Side-chain replacements in an antibody Fv against a DjlA N-terminal domain-containing protein

The starting design is an antibody Fv modelled against a bacterial co-chaperone DjlA N-terminal domain-containing protein, where it sits across a loop and the helices on either side.

Target: MAAPLPPEGQFHIEVIKLLLQVATSDDRVTREEIDAIIETARGFSVPLTELSALTRCLHEGQPLPPPNLSVLRQDPKAVLDAVHALVIGDGHLDESEIAMIRQIRELLGMAP

Starting design: VH: EVTLKESGPALVKPTQTLTLTCTFSGFSLSTSGIGVGWIRQPPGKALEWLANILSNDKKYYNPSLKNRLTISKDTSKNQVVLTMTNMDPVDTATYYCARLHKGALDVWGQGTMVTVSS VL: DIQMTQSPSSLSASVGDRVTITCLASEDIDIFLAWYQQKPGKAPKLLIYAASKLQSGVPSRFSGSGSGTDYTLTISSLQPEDFATYYCQQSFSVHWTFGGGTKVEIK

Predicted complex (target, then binder):
């Protein structure tokens, strides 16, 4: 039996954790792109204390908390919808953002 | 109410440079996540994307035309300018500007017809 | 670059018909797909963004579906004002491309 999905805000924070893990592990992703993701995330329904904690980890160079992949894999379409909203925030995808989306699809077990 | 309007010459000669201005109101290019794009349509043919400029001044160009296109903005005037060099009769088209938001062109200008002829 | 193939290139239909237009991308575009309507002599109008999201002010008889490479625009009950040319457009790559268009004509 799959665990019930968490409240929307908690689901979104897990998506943000996944996206930030991918973004920080990819040398092509700039600090400006990471900052844009965080700024877009402030407009989401997310626990702001958790978002601030993630921002502090990035600023201080501390390890990010891992995402709950088992929860995210239960609804891969909802994950991709949230990722779309988080990365398209400047209106036009660049090559690093496209690469992040493809890597997230792989981590969710989706076809390329 | 968001509006955009294209302005520029209706006639250009081959080899000349075309300069088109998009003047818009109801939004600002100082707003994050917003941009302006240029699209053209030759008579009776499909739409062709030309270029986008974003509020953060990132610019993207159609690669088949990249060496001919320059896009710029003046945020204080609510204007975006497209310059296209070395015009040819095959470039005869209606030229549109449109607001870019969330990966789509959600509000379009009425278009301006540009004819390239000797 | 990503090529977008629309089919059919044209169709004739009657008021009240269900109309389906297909857009095929040359590679996976992950729902970064928009649909536009264009009437003769007019600018295009956005109908659908993110493959399935209805733009504000667009009638609910328009719907979009699909994922991966295959996308569909459906008009559930064609109205007189829906006779137009329809374009799909991908925004997944840094270089945007439109489909060739589908002209919907009155029968």
């Amino acid at each position: 039996m799959a665990a019930p999905l968490p409240p929307e805000g908690q689901f979104h924070i897990e998506v943000i954790k996944l996206l930030l893990q991918v973004a920080t592990s990819d040398d092509r992703v700039t600090r400006e792109e990471i900052d844009a993701i965080i700024e877009t995330a402030r407009g989401f329904s997310v626990p702001l204390t958790e978002l601030s904690a993630l921002t502090r980890c990035l600023h201080e160079g501390q390890p990010l908390p891992p995402p709950n992949l088992s929860v995210l894999r239960q609804d891969p379409k909802a994950v991709l919808d949230a990722v779309h909203a988080l990365v398209i925030g400047d209106g036009h995808l660049d090559e690093s953002e496209i690469a992040m989306i493809r890597q997230i699809r792989e981590l969710l077990g989706m076809a390329p | 109410e968001v509006t955009l309007k294209e302005s520029g010459p209706a006639l250009v000669k081959p080899t000349q440079t075309l300069t088109l201005t998009c003047t818009f109101s109801g939004f600002s290019l100082s707003t994050s996540g917003i941009g302006v794009g240029w699209i053209r349509q030759p008579p009776g043919k499909a739409l062709e994307w030309l270029a986008n400029i974003l509020s953060n001044d990132k610019k993207y160009y159609n690669p088949s035309l990249k060496n001919r296109l320059t896009i710029s903005k003046d945020t204080s005037k609510n204007q975006v300018v497209l310059t296209m060099t070395n015009m040819d009769p095959v470039d005869t088209a209606t030229y549109y500007c449109a607001r870019l938001h969330k990966g789509a062109l959600d509000v379009w200008g009425q278009g301006t017809m540009v004819t390239v002829s000797s | 670059d990503i090529q977008m193939t629309q089919s059919p290139s044209s169709l004739s239909a009657s008021v009240g018909d269900r109309v389906t237009i297909t857009c095929l991308a040359s590679e996976d575009i992950d729902i970064f797909l928009a649909w536009y309507q264009q009437k003769p002599g007019k600018a295009p109008k956005l109908l659908i963004y993110a493959a399935s999201k209805l733009q504000s002010g667009v009638p609910s008889r328009f719907s979009g579906s699909g994922s991966g490479t295959d996308y569909t625009l459906t008009i559930s009950s064609l109205q007189p004002e829906d006779f137009a040319t329809y374009y799909c457009q991908q925004s997944f790559s840094v270089h945007w491309t439109f489909g060739g268009g589908t002209k919907v004509e009155i029968k």

Numbering is sequential along each chain; binder residues carry VH or VL, and all others belong to the target. VH W49, N52, L54 and Y60 and VL W96 surround target H92 in the loop, while VH K58 forms a salt bridge with target D94. VL F32 and F92 cover a largely hydrophobic patch that includes target I88, L93, I98 and I101. Beside it, the acidic VL E27, D28 and D30 pair with target R102 and R105.

All structures and outcomes here are computed predictions, not laboratory measurements. Each variant is built on, and compared with, the best design so far, called the incumbent.

1. VH Y60E with VL F32L ranks lower than the starting design. In that design VH Y60 lies against target H92, and VL F32 against target H84, I88, L93 and I101. The variant cannot be placed reliably, so its contacts are unknown. Loss of aromatic surface at either site is a plausible cause.

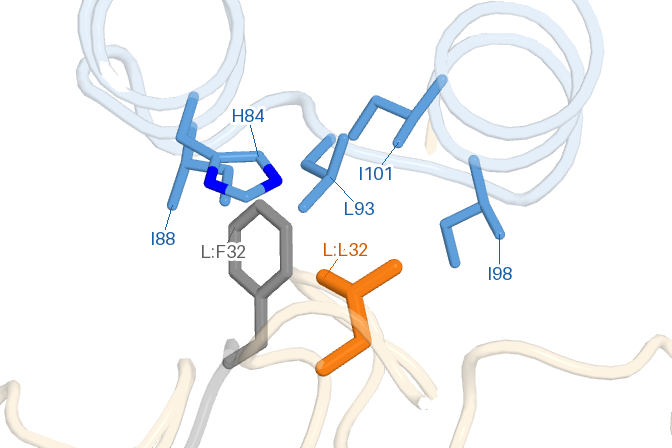
VL F32L near target H84, I88, L93 and I101, with the old side chain gray, the new one orange and target residues blue. Throughout, dashed lines are the polar contacts of just the one model drawn; the text counts only contacts that most of the models share.

2. With VH N56K/L100H and VL F92I, computed binding goes down. VH N56 only grazes target D90, whereas VH L100 rests on target G91 and VL F92 spans target I98, I101 and R102. No dependable model of the new complex emerges. The smaller, branched isoleucine may cover the helix less well, or histidine may be too polar to stand in for leucine.

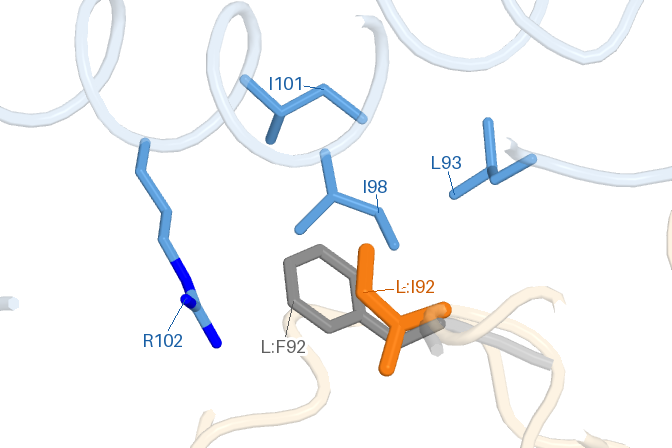
VL F92I, overlaid on the incumbent's pose, beside target L93, I98, I101 and R102.

3. VH K58N/Y60N is predicted to be damaging. These CDR-H2 replacements remove the charge that pairs with target D94 and the ring that lies against target H92. Asparagine is short and neutral and cannot form the salt bridge, but with the variant's placement uncertain, neither replacement can be singled out.

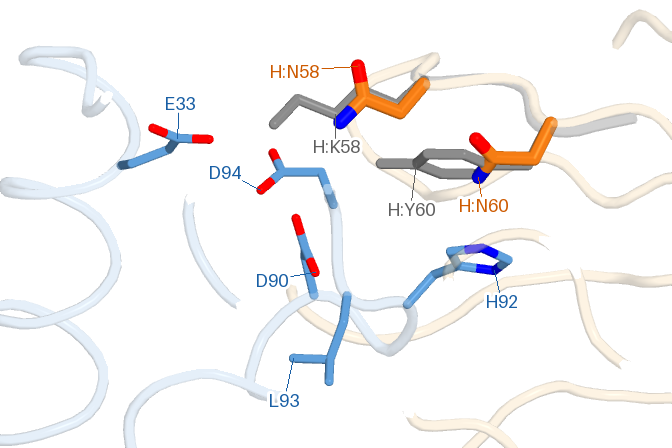
VH K58N/Y60N, overlaid on the incumbent's pose, with target D90, H92 and D94.

4. VH H101V with VL V94Y ranks higher and becomes the incumbent. VL Y94 keeps the backbone hydrogen bond to target H92 and adds a hydrogen bond to E95, while giving up packing on D94. VH position 101 makes no lasting target contact with either side chain. Elsewhere, VL D30 gains a hydrogen bond to target H84 and VL F92 reaches target L93, although some packing on target I88, H92 and R105 is lost. The new polar contacts may help, as may an indirect effect on CDR-H3.

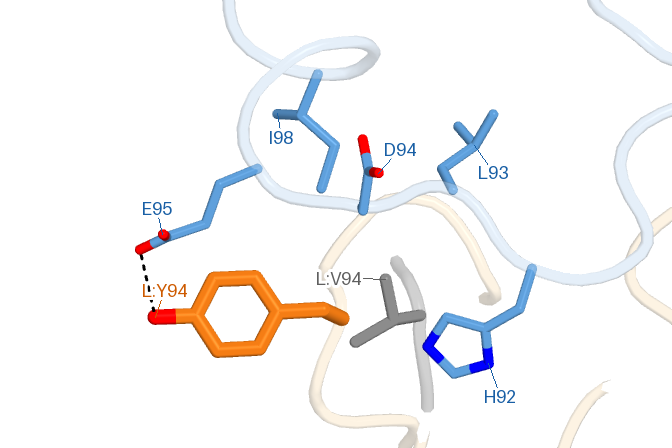
VL V94Y beside target H92, D94 and E95.

5. VH K102R with VL F92K sends computed binding down sharply. VH K102 only skirts the target loop, while VL F92 now contacts target L93, I98, I101 and R102. The variant has no reliable pose, but a lysine in place of that ring would put positive charge among hydrophobic side chains and next to an arginine, a likely mismatch.

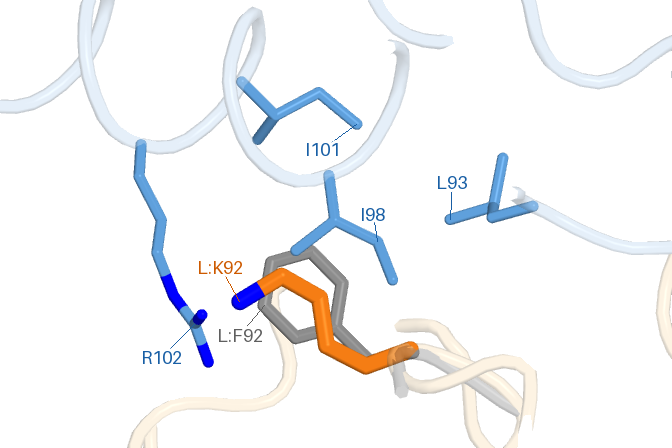
VL F92K, overlaid on the incumbent's pose, among target L93, I98, I101 and R102.

6. VH K58R/V101E/A104G ranks far lower. Of the residues replaced, only VH K58 has a steady target contact, its salt bridge to D94, and arginine preserves that charge. The known contacts do not explain the drop, and the variant's own are uncertain. A new charge and a flexible glycine might alter the shape of CDR-H3.

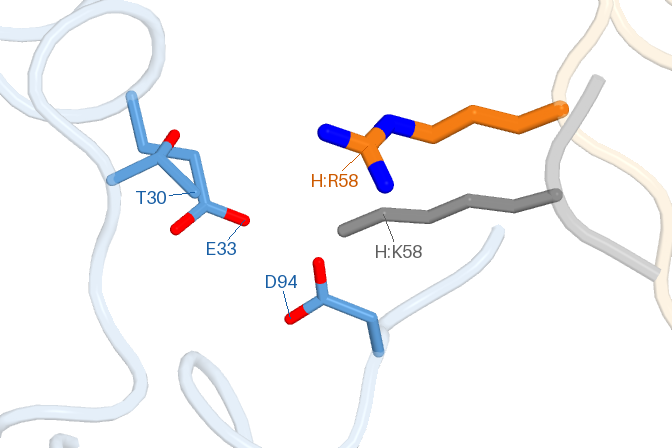
VH K58R with target T30, E33 and D94.

7. VH G103D with VL I31Y/W96Y is predicted to be severely damaging. In the incumbent, VH G103 makes a backbone hydrogen bond with target G91, VL I31 touches target H84, and VL W96 both packs against and hydrogen-bonds to target H92. The new arrangement is unresolved. Aspartate could be repelled by nearby target D90, and tyrosine may not reproduce the fit of tryptophan against H92.

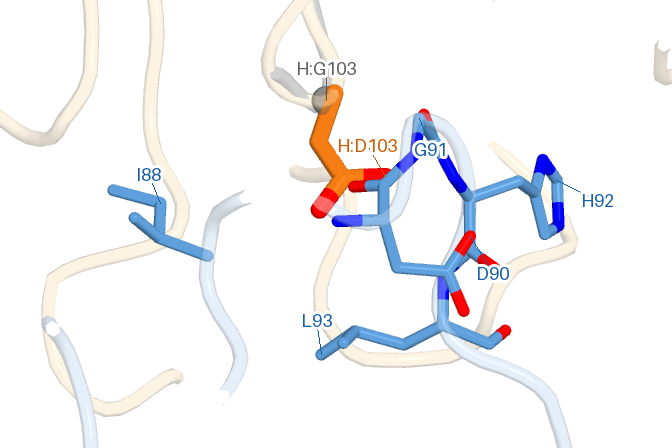
VH G103D, overlaid on the incumbent's pose, near target I88, D90, G91 and H92.

8. For VH N52V with VL S91G/Y94S, computed binding falls steeply. Valine lacks the amide with which VH N52 can hydrogen-bond to target H92, and serine is probably too short to reach target E95 as VL Y94 does. VL S91 merely brushes target L93. Without a trustworthy pose, these losses remain possible explanations only.

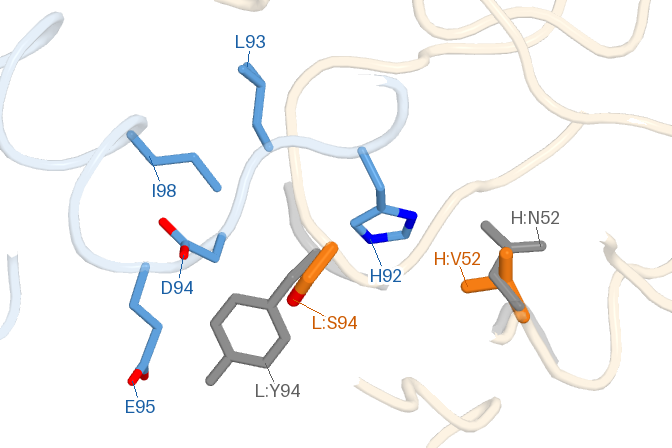
VL Y94S and VH N52V, overlaid on the incumbent's pose, with target H92, D94 and E95.

9. VH K102N/G103L with VL Y94V is predicted to be advantageous. Where glycine offered only a backbone bond to target G91, VH L103 lies against target I88, D90, G91, H92 and L93 and makes a backbone bond to D90. VH G33 now bonds to the backbone of target G91, and VH N102 stays peripheral. The return to VL V94 trades the hydrogen bond to target E95 for packing on D94, so that bond is dispensable here. The leucine's added packing is the likeliest source of the gain, though it is not tested alone. The new incumbent carries VH H101V/K102N/G103L and the starting VL.

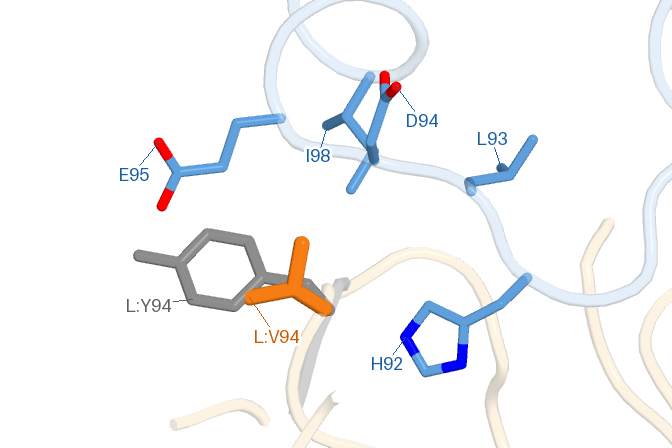
VL Y94V beside target H92, D94 and E95.

10. VH L100Y with VL D28A/F92R ranks far below the incumbent. VH L100 normally rests on target G91, and VL D28 pairs with target R105 and touches P112. The variant cannot be positioned with confidence. Removing an acid and exchanging the VL F92 ring for arginine makes VL more positive opposite target R102 and R105, which probably contributes.

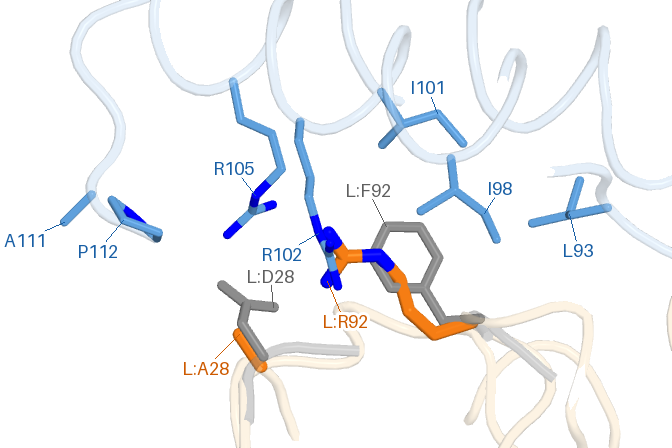
VL D28A/F92R, overlaid on the incumbent's pose, facing target I98, I101, R102, R105 and P112.

11. VH L54K/N102K is predicted to be tolerated, ranking about level with the incumbent, which is retained. VH K54 stays against target H92, bonds to its backbone and forms a salt bridge with target D90. VH K102 meets target I88, and VH Y60 gains a hydrogen bond to target D94. However, VH L103 loses its contacts with target D90, and VH G33 its bond to target G91. The gains and losses appear to cancel.

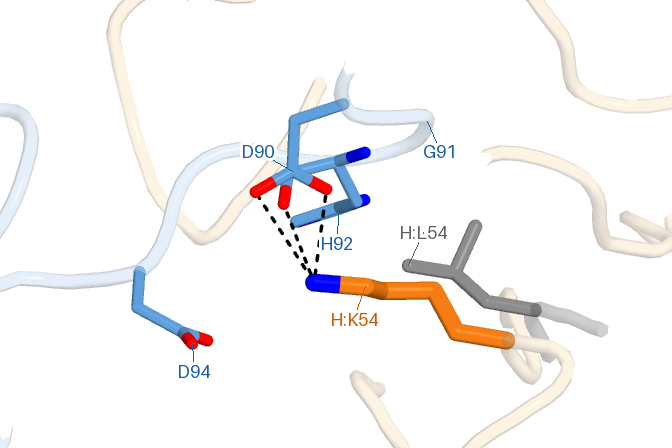
VH L54K with target D90, G91, H92 and D94.

12. VL S91H/F92R lowers computed binding. VL H91, like the serine, hardly reaches target L93. VL R92 loses the ring's packing on target L93, I98, I101 and R102 and brings its positive charge close to R102. The salt bridge from VL E27 to target R102 and the hydrogen bond from VL W96 to target H92 also disappear. This supports the inference that a cation suits the patch poorly.

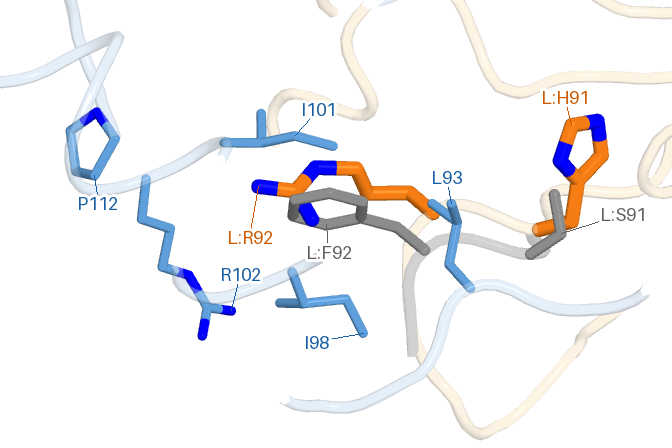
VL S91H/F92R near target L93, I98, I101 and R102.

13. VH N52Y/L54Y with VL F32N ranks much lower. VH N52 and L54 both fit closely against target H92, where bulky tyrosines may crowd the loop. VL F32 covers target H84, V87, L93 and I101, a surface that a small polar asparagine is unlikely to match. The prediction gives no firm pose to distinguish these effects.

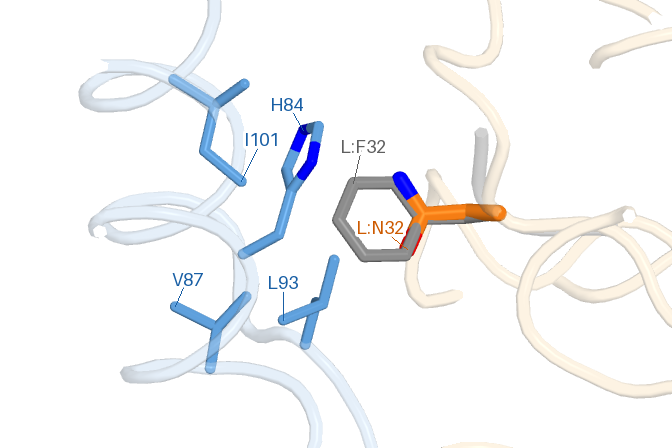
VL F32N, overlaid on the incumbent's pose, with target H84, V87, L93 and I101.

14. With VH Y60N/N102S/L103G, computed binding goes down by a large margin. VH N60 still contacts target H92, and VH S102 remains at the edge of the site. VH G103, however, only grazes target G91, giving up the leucine's broad packing and its backbone bond to D90. The bond from VH G33 to target G91 is also lost. Removal of the side chain at VH position 103 seems the main cost.

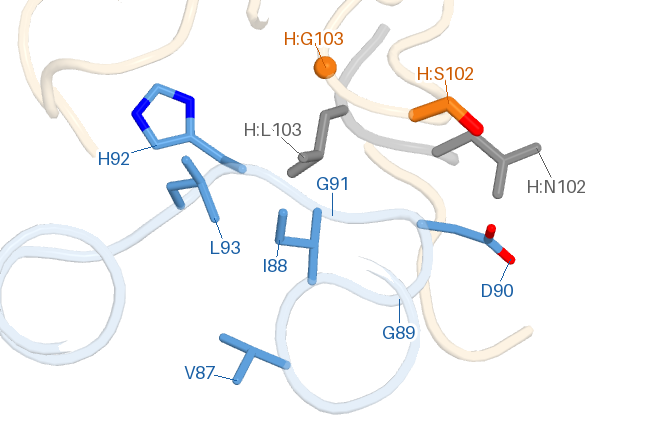
VH N102S/L103G along target I88, G89, D90, G91, H92 and L93.

15. With VH Y60N/N102Y/L103W, computed binding goes up, and all three replacements pass into the incumbent. VH W103 lies on target I88 and G91 and hydrogen-bonds to the backbone of D90. VH Y102 has no persistent target contact, VH N60 stays against target H92, and VH K58 switches its salt bridge from target D94 to D90. Variant 14 shares VH Y60N, so the gap between the two arises at VH positions 102 and 103. The contacts point to the tryptophan, which combines a broad ring with a hydrogen-bond donor.

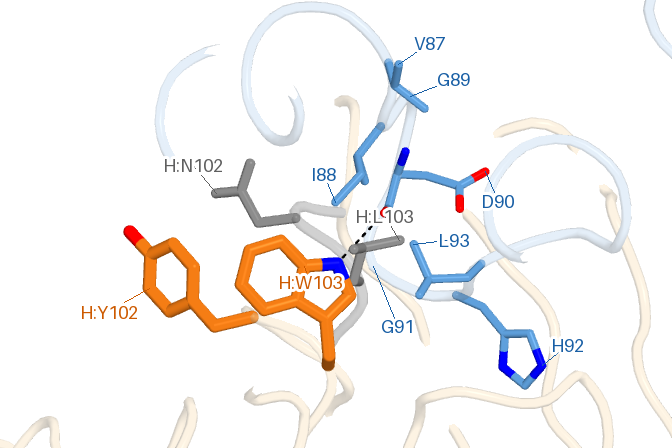
VH N102Y/L103W along target I88, G89, D90, G91, H92 and L93.

16. VH G33N/N52S with VL F92M is predicted to be strongly damaging. VH G33 sits just off target D90 and G91, possibly leaving little room for a side chain. Serine may fall short of the bond that VH N52 makes to target H92, and methionine, although hydrophobic, lacks the flat, rigid face of VL F92. These readings rest on the incumbent, since the variant's pose is uncertain.

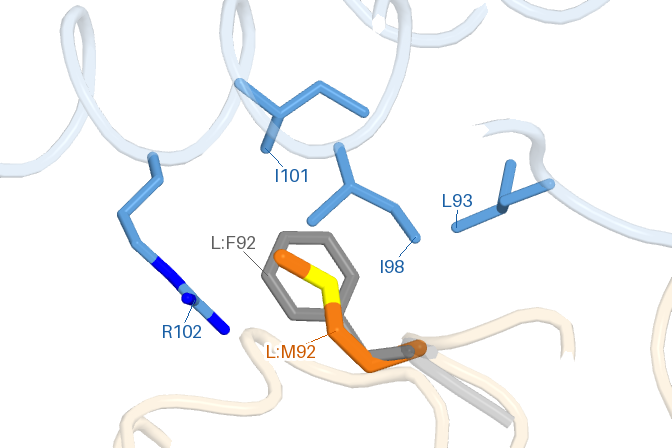
VL F92M, overlaid on the incumbent's pose, beside target L93, I98, I101 and R102.

17. VH G33D/N60F with VL S93T ranks far lower. VH N60 contacts target H92, and VL S93 lightly touches target H92 and I98. No reliable placement is obtained. Phenylalanine resembles the tyrosine accommodated earlier at VH position 60, and threonine is a modest change, so suspicion falls on the aspartate introduced near target D90.

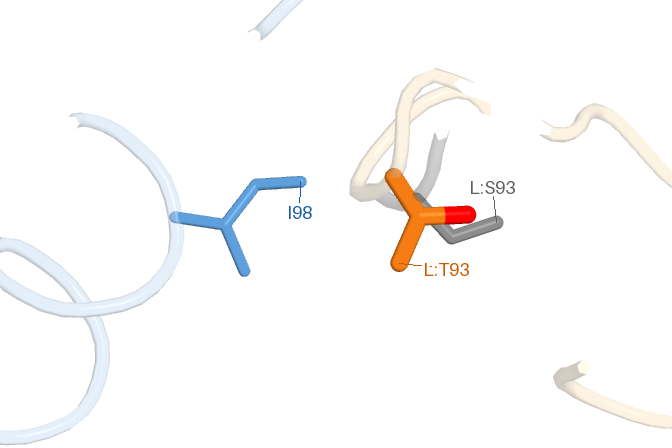
VL S93T, overlaid on the incumbent's pose, next to target I98.

Variant 15 is the best design overall. It differs from the start by VH Y60N/H101V/K102Y/G103W, with VL unchanged. It ranks far higher than the start, and its interface is predicted with moderate confidence.

Final design: VH: EVTLKESGPALVKPTQTLTLTCTFSGFSLSTSGIGVGWIRQPPGKALEWLANILSNDKKNYNPSLKNRLTISKDTSKNQVVLTMTNMDPVDTATYYCARLVYWALDVWGQGTMVTVSS VL: DIQMTQSPSSLSASVGDRVTITCLASEDIDIFLAWYQQKPGKAPKLLIYAASKLQSGVPSRFSGSGSGTDYTLTISSLQPEDFATYYCQQSFSVHWTFGGGTKVEIK

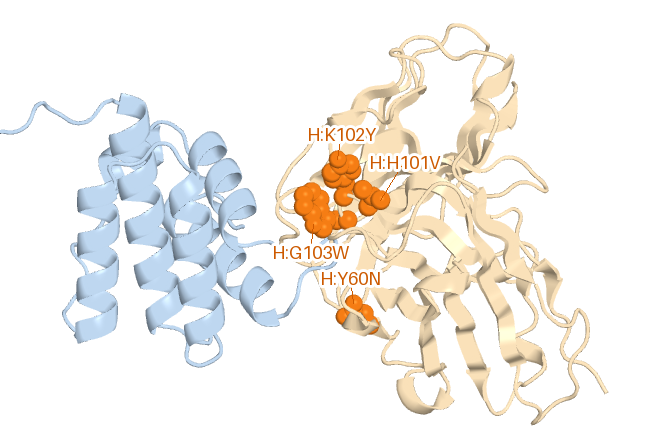
The final complex, with the target pale blue, the binder pale orange and the side chains that differ from the start as orange spheres.

Because every variant combines replacements, preferences at single positions are inferred. At the target loop, the predictions favor a large hydrophobic side chain at VH position 103, leucine or tryptophan, against target I88 and G91. They also favor keeping VH N52 and VL W96 as hydrogen-bond partners for target H92, and VH K58 near target D90 and D94. On the helices, they favor phenylalanine at VL positions 32 and 92, with acidic CDR-L1 residues facing target R102 and R105. VH positions 60 and 102 and VL position 94 accept more than one kind of side chain. The changes to avoid, on this computed evidence, are positive charge at VL position 92, loss of either VL phenylalanine ring, a side chain at VH position 33, and acidic residues close to target D90.